The target is an anti-sigma regulatory factor from Actinokineospora, annotated as a Ser/Thr protein kinase; the sequence here may be one domain of it. Proteins of this family typically help bacteria control transcription by binding sigma factors or their partners. The binder is a nanobody, a single antibody domain that meets its target largely through three loops, CDR1, CDR2 and CDR3.

Target sequence: MTEMAVWSVAVPAEPGQLHLARHALRDWLTGFGVGENTCDDAVWSADEAMSNAIANGGQADRSTTVLGVSAHVDDDVVVVTVVDETGWRVPASGVVLAGRGMAIVRALAEEVNLAVTDGRTTFTAWFTRA

Starting binder sequence: QVQLQESGGGLVQAGGSLRLSCTYSGQTFNILAVGWFRQAPGKERETVATIFSFNGVTQYADAVKGRFTISRDNAKDTVYLEMNSLKPEDTAVYYCASLDFGPGGDFEYNWGQGTQVTVSS

Predicted complex (target, then binder):
């Protein structure tokens, strides 16, 4: 039986709140037995995605927008997902996965995907657990 | 699945106060945030206030900061919106909603049915 665990949180889309999500994600991955380097890569990637979502979220009342962060772990893979939850309000469209930090994420992750559906932006990164 | 019930709306004079309640039931261990939203006639629905389960942090729209307070009573599975110094422009249908992490591995919203708040001059 493949062991699978799922974790999730929501935080305000504010720069001062991102460290809480980072610490919670790292604690969870470590507690599940994910190796230090994979934890570092996953947390870095989630942090970059959250920072990018805040930077690219537009000019509207962004301070009331929610970021969702989830992680999935099984024997082979760690998957991290960051969602910009614009469904609380009328979304500002626009998707930018650019910059130096995202180039690093693409180099660290086995796979990266960015999707925009109904104004909801979903970033997903996969990491090989071995 | 989370089910939400608002109560406490009504008619109040400008400068008055009102407390809305949002009671949630069902499978509540996946609730990540609860928010209050409002929609006035002819306008888009807007966020009013949010409380986050992870750390109890709150957010407020600029228009209500200092006047409205969101809070949670975990013993009663209820989130409150305390509205003070009400203005006619606060007139709207108020909705509560929860942000859940659903069984399909996605973030999902559950909405209440809304309660009318009318602020008279």

Residues are numbered sequentially along each chain as shown, not by an antibody scheme.

Where does the nanobody sit? It covers a mostly greasy patch of the target. Strand residues Val6, Ser8, Val9, Ala10, Val11, Pro12, Val66, Gly68, Val69, Ser70 and Val83 form much of it, with helix residues Gln17, Leu20 and Ala24 alongside. Glu85 and Arg120 bring charge to one side, near Trp88. In the starting model, the binder's Leu32, Phe52, Phe54, Phe101 and Phe107 cover the greasy part, while its Tyr109 reaches Glu85.

How far can the answers be trusted? Structures and outcomes alike are computed by prediction models, and no experiment has confirmed them. Each step tries one edit on the incumbent, the best design so far.

## Step 1: V34I

Is predicted binding lost with V34I?

Result: No, it's gained; the model ranks the edit better, and it is carried forward. Position 34 is in the binder's CDR1. Neither the old valine nor the new isoleucine holds a lasting contact with the target, and the only recorded change is that the binder's Tyr109 no longer rests against target Gly87. These contacts don't explain the gain.

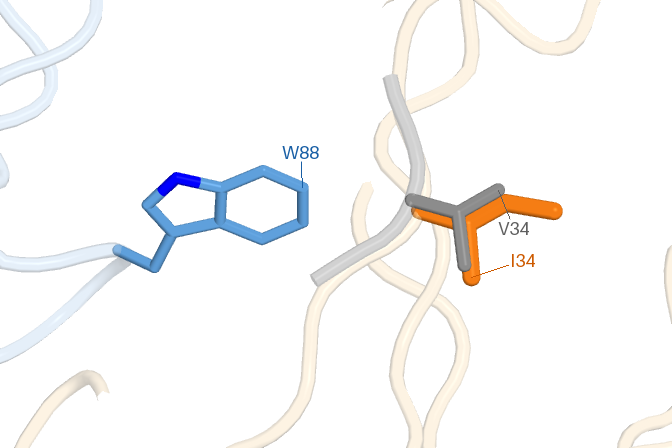
Close-up of V34I near target Trp88, with the old side chain in gray, the new one in orange and the target's residue in blue. Throughout, dashed lines are the polar contacts of just the one model drawn; some don't hold up in repeat predictions, and the text doesn't count them.

## Step 2: Y109R

I'm tempted to drop Y109R from the panel. Would that mean missing a better binder?

Result: Yes, keep it; it is predicted to bind better, and it joins the incumbent. Tyr109, in CDR3, hydrogen-bonds to target Glu85 and lies against Glu85 and Trp88. Arg109 forms a salt bridge with Glu85 instead, although it also comes close to Arg120, which has the same charge. The binder's Thr47 gains a hydrogen bond to the backbone of target Gly87. The likely benefit is a positive side chain facing a negative one.

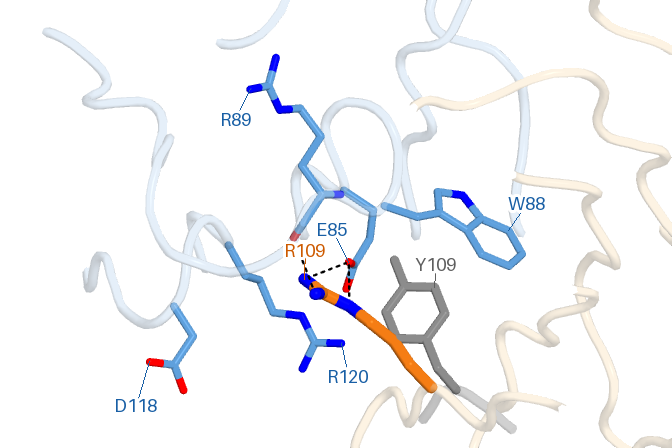
Close-up of Y109R, with target residues Glu85, Trp88, Arg89, Asp118 and Arg120.

## Step 3: F52S

How does F52S look for predicted binding?

Result: Poor; binding is expected to deteriorate by a large margin, so the incumbent stays. Phe52, in CDR2, covers target residues Ala10, Val11, Pro12 and Val66. With serine there, the model no longer places the interface with confidence, so no replacement contacts can be read. A small, polar side chain probably cannot stand in for a large aromatic one on this greasy surface.

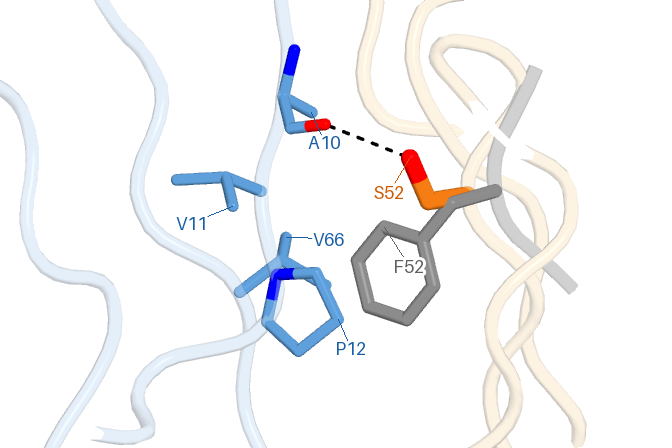
Close-up of F52S, with target residues Ala10, Val11, Pro12 and Val66.

## Step 4: F52L

If F52L were the only difference from the incumbent, would predicted binding remain the same?

Result: No, it would decrease, and by a large margin; the edit is not kept. Leu52 still touches target Ala10, Val11 and Pro12 but loses Val66. Nearby, the binder's Asn55 loses a hydrogen bond to Gln17, Val57 loses Pro12, and Gln59 no longer rests against Ser63. Leucine is greasy but smaller than phenylalanine and not aromatic, which may leave this patch less well covered.

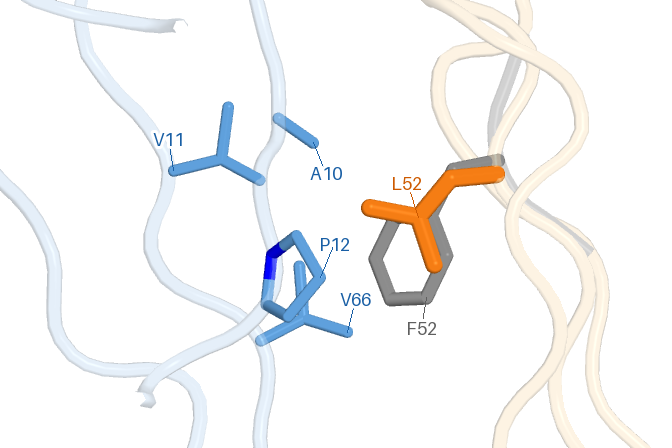
Close-up of F52L, with target residues Ala10, Val11, Pro12 and Val66.

## Step 5: A33Y

Is predicted binding lost with A33Y?

Result: Yes, binding is predicted to decline sharply, and the incumbent is unchanged. Ala33, in CDR1, touches target Trp88. With tyrosine the model gives no reliable placement, so its new contacts are unknown. Tyrosine is far larger than alanine, and lack of room is a plausible cause.

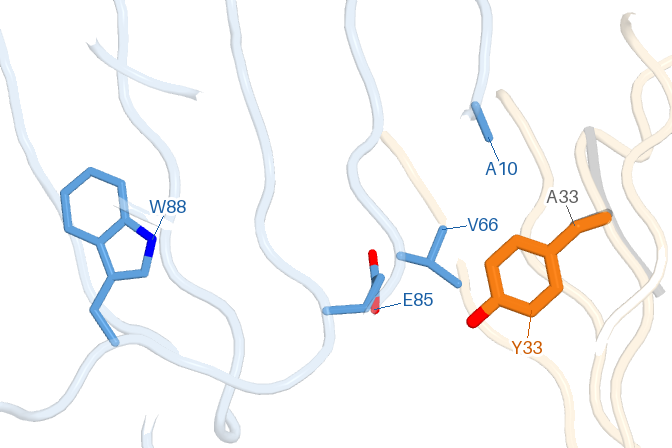
Close-up of A33Y, with target residues Ala10, Val66, Glu85 and Trp88.

## Step 6: T50A

I'm tempted to drop T50A from the panel. Would that mean missing a better binder?

Result: No, drop it; predicted binding declines, and the incumbent stands. Thr50, in CDR2, has only a marginal contact with target Trp88, and Ala50 has no lasting contact at all. The smaller side chain gives up that touch, but so slight a loss hardly accounts for the result on its own.

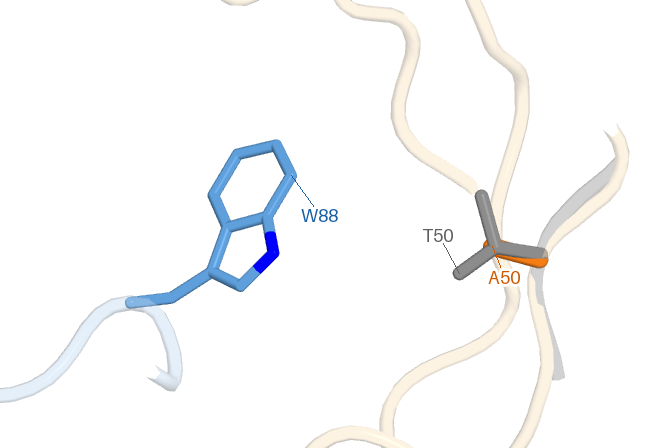
Close-up of T50A, with target residue Trp88.

## Step 7: F101W

How does F101W look for predicted binding?

Result: Poor; binding is expected to deteriorate, and the edit is left out. Phe101, in CDR3, sits against target Val6, Ser8 and Ser70. Trp101 touches the same three residues, and the binder's Phe54 even gains Ala21. The contact list therefore doesn't explain the decline, though tryptophan's greater bulk may fit less comfortably.

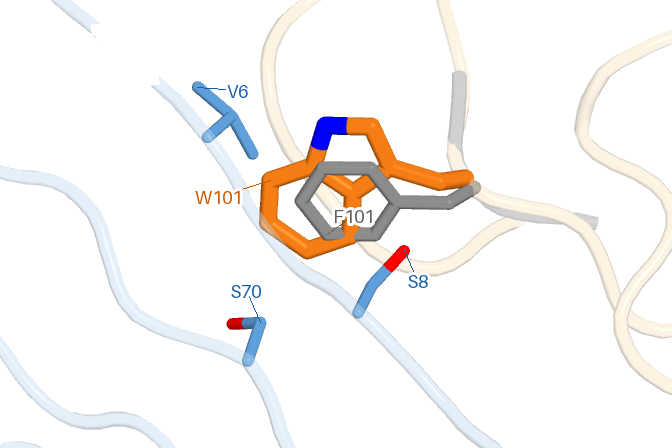
Close-up of F101W, with target residues Val6, Ser8 and Ser70.

## Step 8: V57L

If V57L were the only difference from the incumbent, would predicted binding remain the same?

Result: No, it would decrease, so the incumbent keeps its valine. Val57, in CDR2, rests on target Pro12; Leu57 does too and adds Gln17. Around it, hydrogen bonds are exchanged. The binder's Gln59 gains one to Glu14 but loses one to the backbone of Thr65, and Asn55 loses its bond to Gln17. The larger side chain may disturb its neighbors more than its extra contact repays.

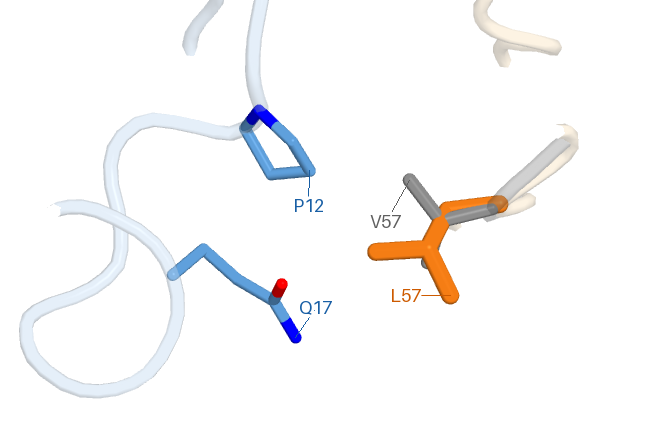
Close-up of V57L, with target residues Pro12 and Gln17.

## Step 9: L32M

Is predicted binding lost with L32M?

Result: Yes, binding is predicted to decline, and the edit is not adopted. Leu32, in CDR1, covers target Ser8, Val9 and Ala10. Met32 keeps the first two and loses Ala10. Both side chains are greasy, so the reduced coverage is the likelier reason.

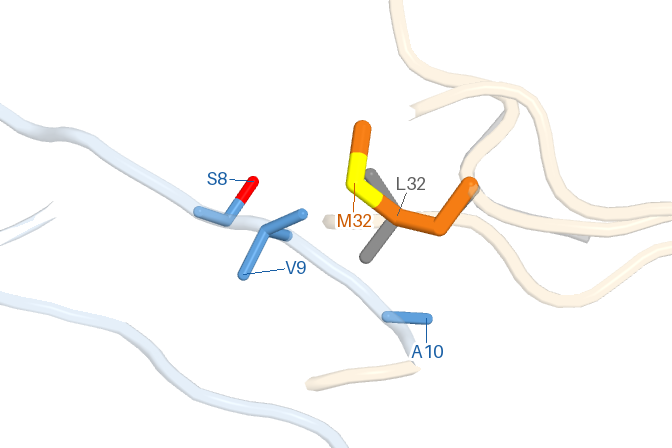
Close-up of L32M, with target residues Ser8, Val9 and Ala10.

## Step 10: F52I

I'm tempted to drop F52I from the panel. Would that mean missing a better binder?

Result: No, drop it; predicted binding declines by a large margin, and Phe52 remains. Ile52 holds on to target Val11, Pro12 and Val66 but loses Ala10, while the binder's Gln59 picks up Pro12. As with leucine, the side chain is greasy but smaller and not aromatic, which probably weakens its cover of the patch.

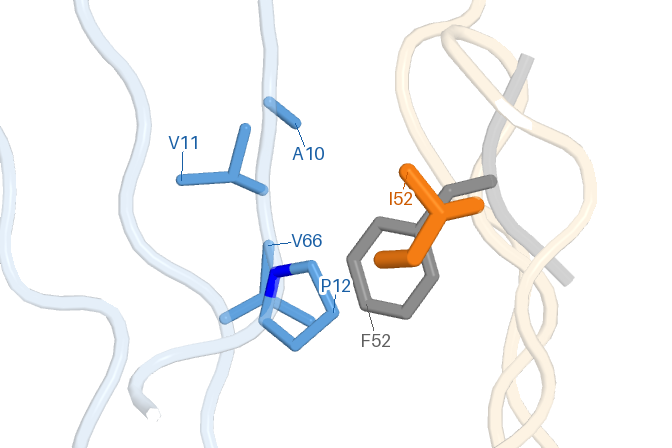
Close-up of F52I, with target residues Ala10, Val11, Pro12 and Val66.

## Step 11: Q59T

How does Q59T look for predicted binding?

Result: Unremarkable, with binding expected to be about unchanged; the incumbent keeps glutamine. Gln59, in CDR2, hydrogen-bonds through its side chain to the backbone of target Ser63 and Thr65, and lies against Ser63 and Thr64. Thr59 gives all of that up and rests on Pro12 instead. In this model, those polar contacts seem to add little, or the new greasy contact makes up for them.

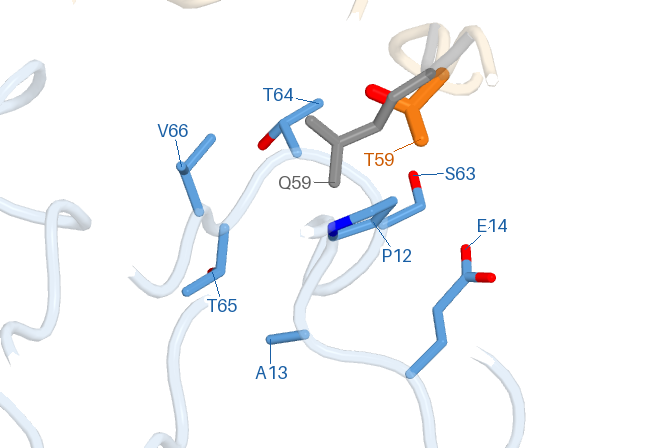
Close-up of Q59T, with target residues Pro12, Ala13, Glu14, Ser63, Thr64, Thr65 and Val66.

## Step 12: A97S

If A97S were the only difference from the incumbent, would predicted binding remain the same?

Result: No, it would increase, and the edit is carried forward. Ala97, in CDR3, touches target Trp88, whereas Ser97 has no lasting contact. The whole binder shifts its position. Its Ala33 and Phe37 leave Trp88, and Thr47 leaves Thr64. In exchange, Gln59 gains a hydrogen bond to Glu14 and a contact with Thr65, and Phe107 reaches Ser8. The gain may come from this resettling rather than from anything the serine touches.

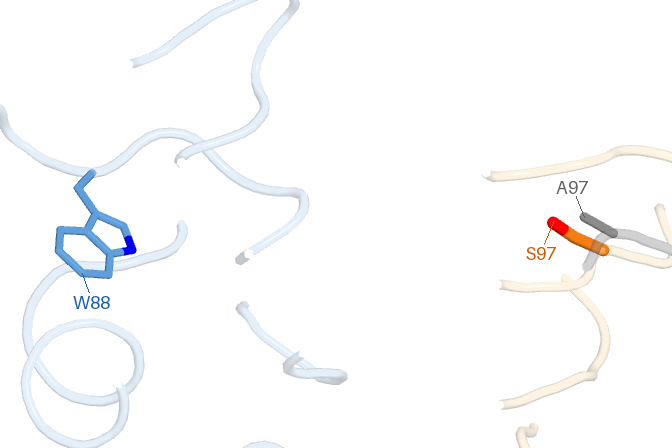
Close-up of A97S, with target residue Trp88.

## Step 13: V57T

Is predicted binding lost with V57T?

Result: No, it's preserved at about the same level, so the incumbent is not replaced. Val57 rests on target Pro12, while Thr57 makes only light contact with Pro12 and Gln17. Threonine is close to valine in size, which may be why the swap is tolerated despite its added polarity.

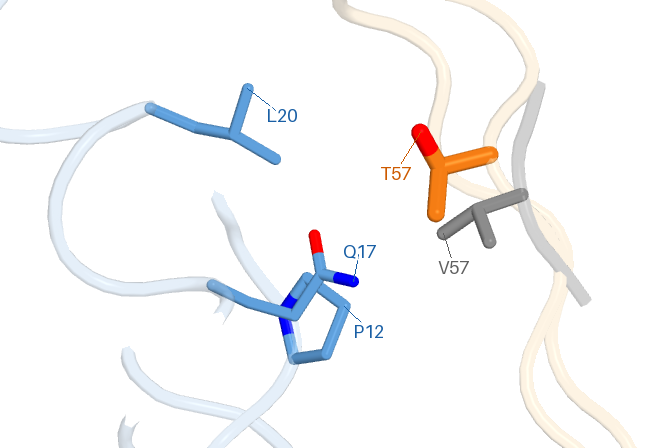
Close-up of V57T, with target residues Pro12, Gln17 and Leu20.

## Step 14: L99Q

I'm tempted to drop L99Q from the panel. Would that mean missing a better binder?

Result: No, drop it; predicted binding declines by a large margin, and Leu99 stays. Leu99, in CDR3, lightly touches target Ala10, Val66, Glu85 and Arg120. Gln99 settles on Val66. The binder's Thr47 gains Thr64 and Arg109 lies against Glu85, but Gln59 loses Thr65, including the hydrogen bond to its backbone. A polar side chain against greasy Val66 is a plausible part of the problem.

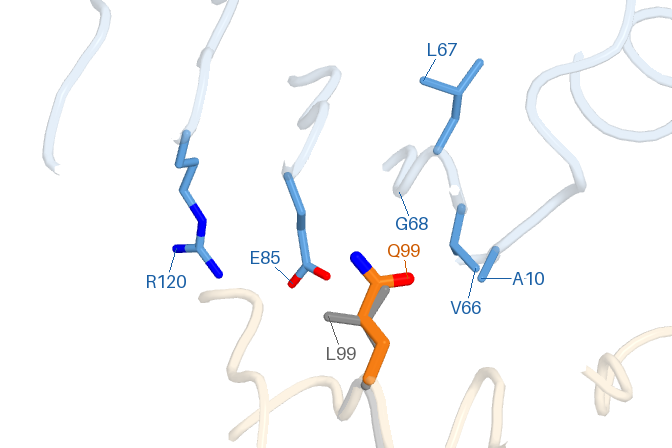
Close-up of L99Q, with target residues Ala10, Val66, Leu67, Gly68, Glu85 and Arg120.

## Step 15: R109G

How does R109G look for predicted binding?

Result: Poor; binding is expected to deteriorate, and the incumbent keeps its arginine. Arg109 holds a salt bridge with target Glu85; Gly109, with no side chain to offer, only grazes Trp88. The binder also shifts. Its Phe37 gains Gly87 and Trp88, and Thr47 gains Thr64, while Gln59 loses Glu14 and Thr65, and Phe107 loses Ser8. Losing the charge pairing is a likely cause, though the shift clouds the picture.

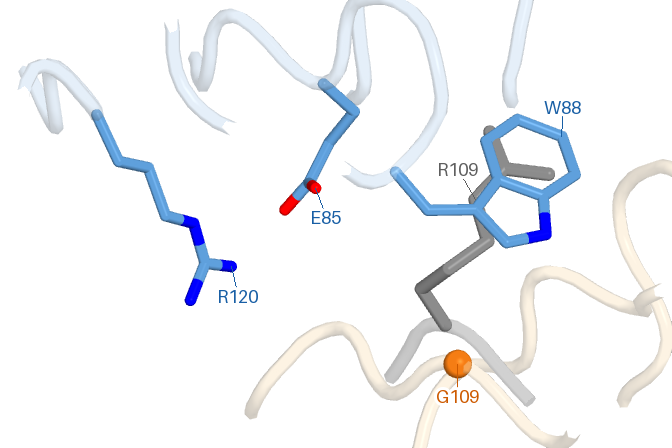
Close-up of R109G, with target residues Glu85, Trp88 and Arg120.

## Step 16: F52Y

If F52Y were the only difference from the incumbent, would predicted binding remain the same?

Result: No, it would decrease, so Phe52 is retained. Tyr52 keeps all four target contacts: Ala10, Val11, Pro12 and Val66. The binder's Thr47 gains Thr64, Phe54 gains Val11, and Asn55 gains a hydrogen bond to Gln17, while Gln59 loses its contact with Thr65. Tyrosine's added hydroxyl may suit this greasy patch less well than plain phenylalanine.

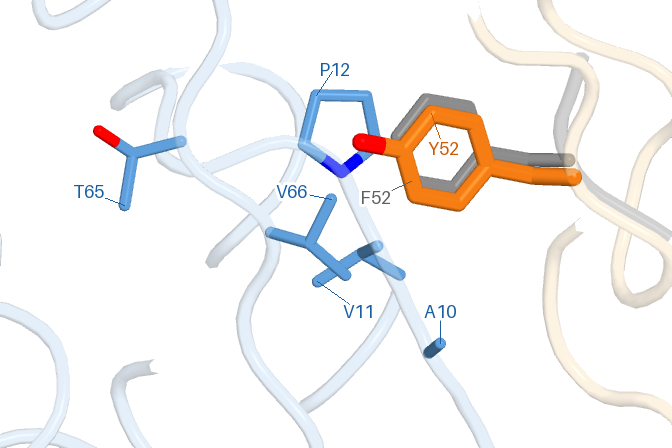
Close-up of F52Y, with target residues Ala10, Val11, Pro12, Thr65 and Val66.

## The best design

Which design comes out on top? It is the incumbent carrying V34I, Y109R and A97S, predicted to be far better than the starting binder.

Final binder sequence: QVQLQESGGGLVQAGGSLRLSCTYSGQTFNILAIGWFRQAPGKERETVATIFSFNGVTQYADAVKGRFTISRDNAKDTVYLEMNSLKPEDTAVYYCSSLDFGPGGDFERNWGQGTQVTVSS

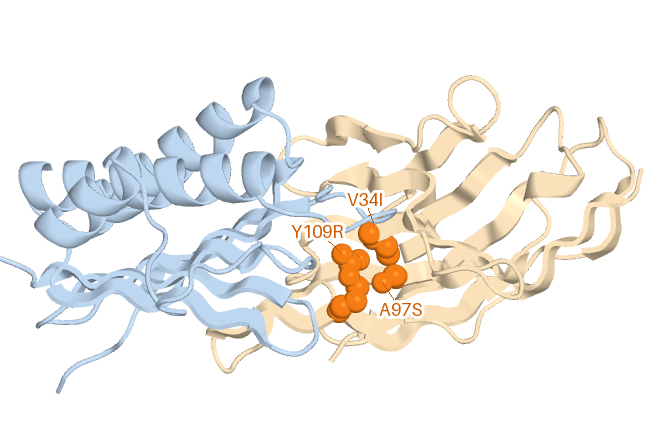
The whole final complex, with the target in pale blue, the binder in pale orange and the side chains that differ from the start as orange spheres.

## What this target wants from a binder

Which positions carry the interface? The predictions favor a large, purely greasy aromatic at binder position 52, over target Ala10, Val11, Pro12 and Val66. Serine, leucine, isoleucine and tyrosine all rank lower there. Phenylalanine is also preferred to tryptophan at 101, and leucine to methionine at 32. Phe54 and Phe107 cover more of the greasy surface in the final model, but neither was varied.

Where does charge help? At position 109, opposite target Glu85, arginine is favored over both tyrosine and glycine.

What should be avoided? The predictions disfavor glutamine in place of Leu99, tyrosine in place of Ala33 and alanine in place of Thr50. At position 57, valine or threonine is preferred to the larger leucine. Position 59 looks tolerant, since threonine matches glutamine, but that was tested before the binder shifted with A97S. V34I and A97S are favored too, though neither new side chain has a lasting contact of its own, so they offer no clear rule about chemistry.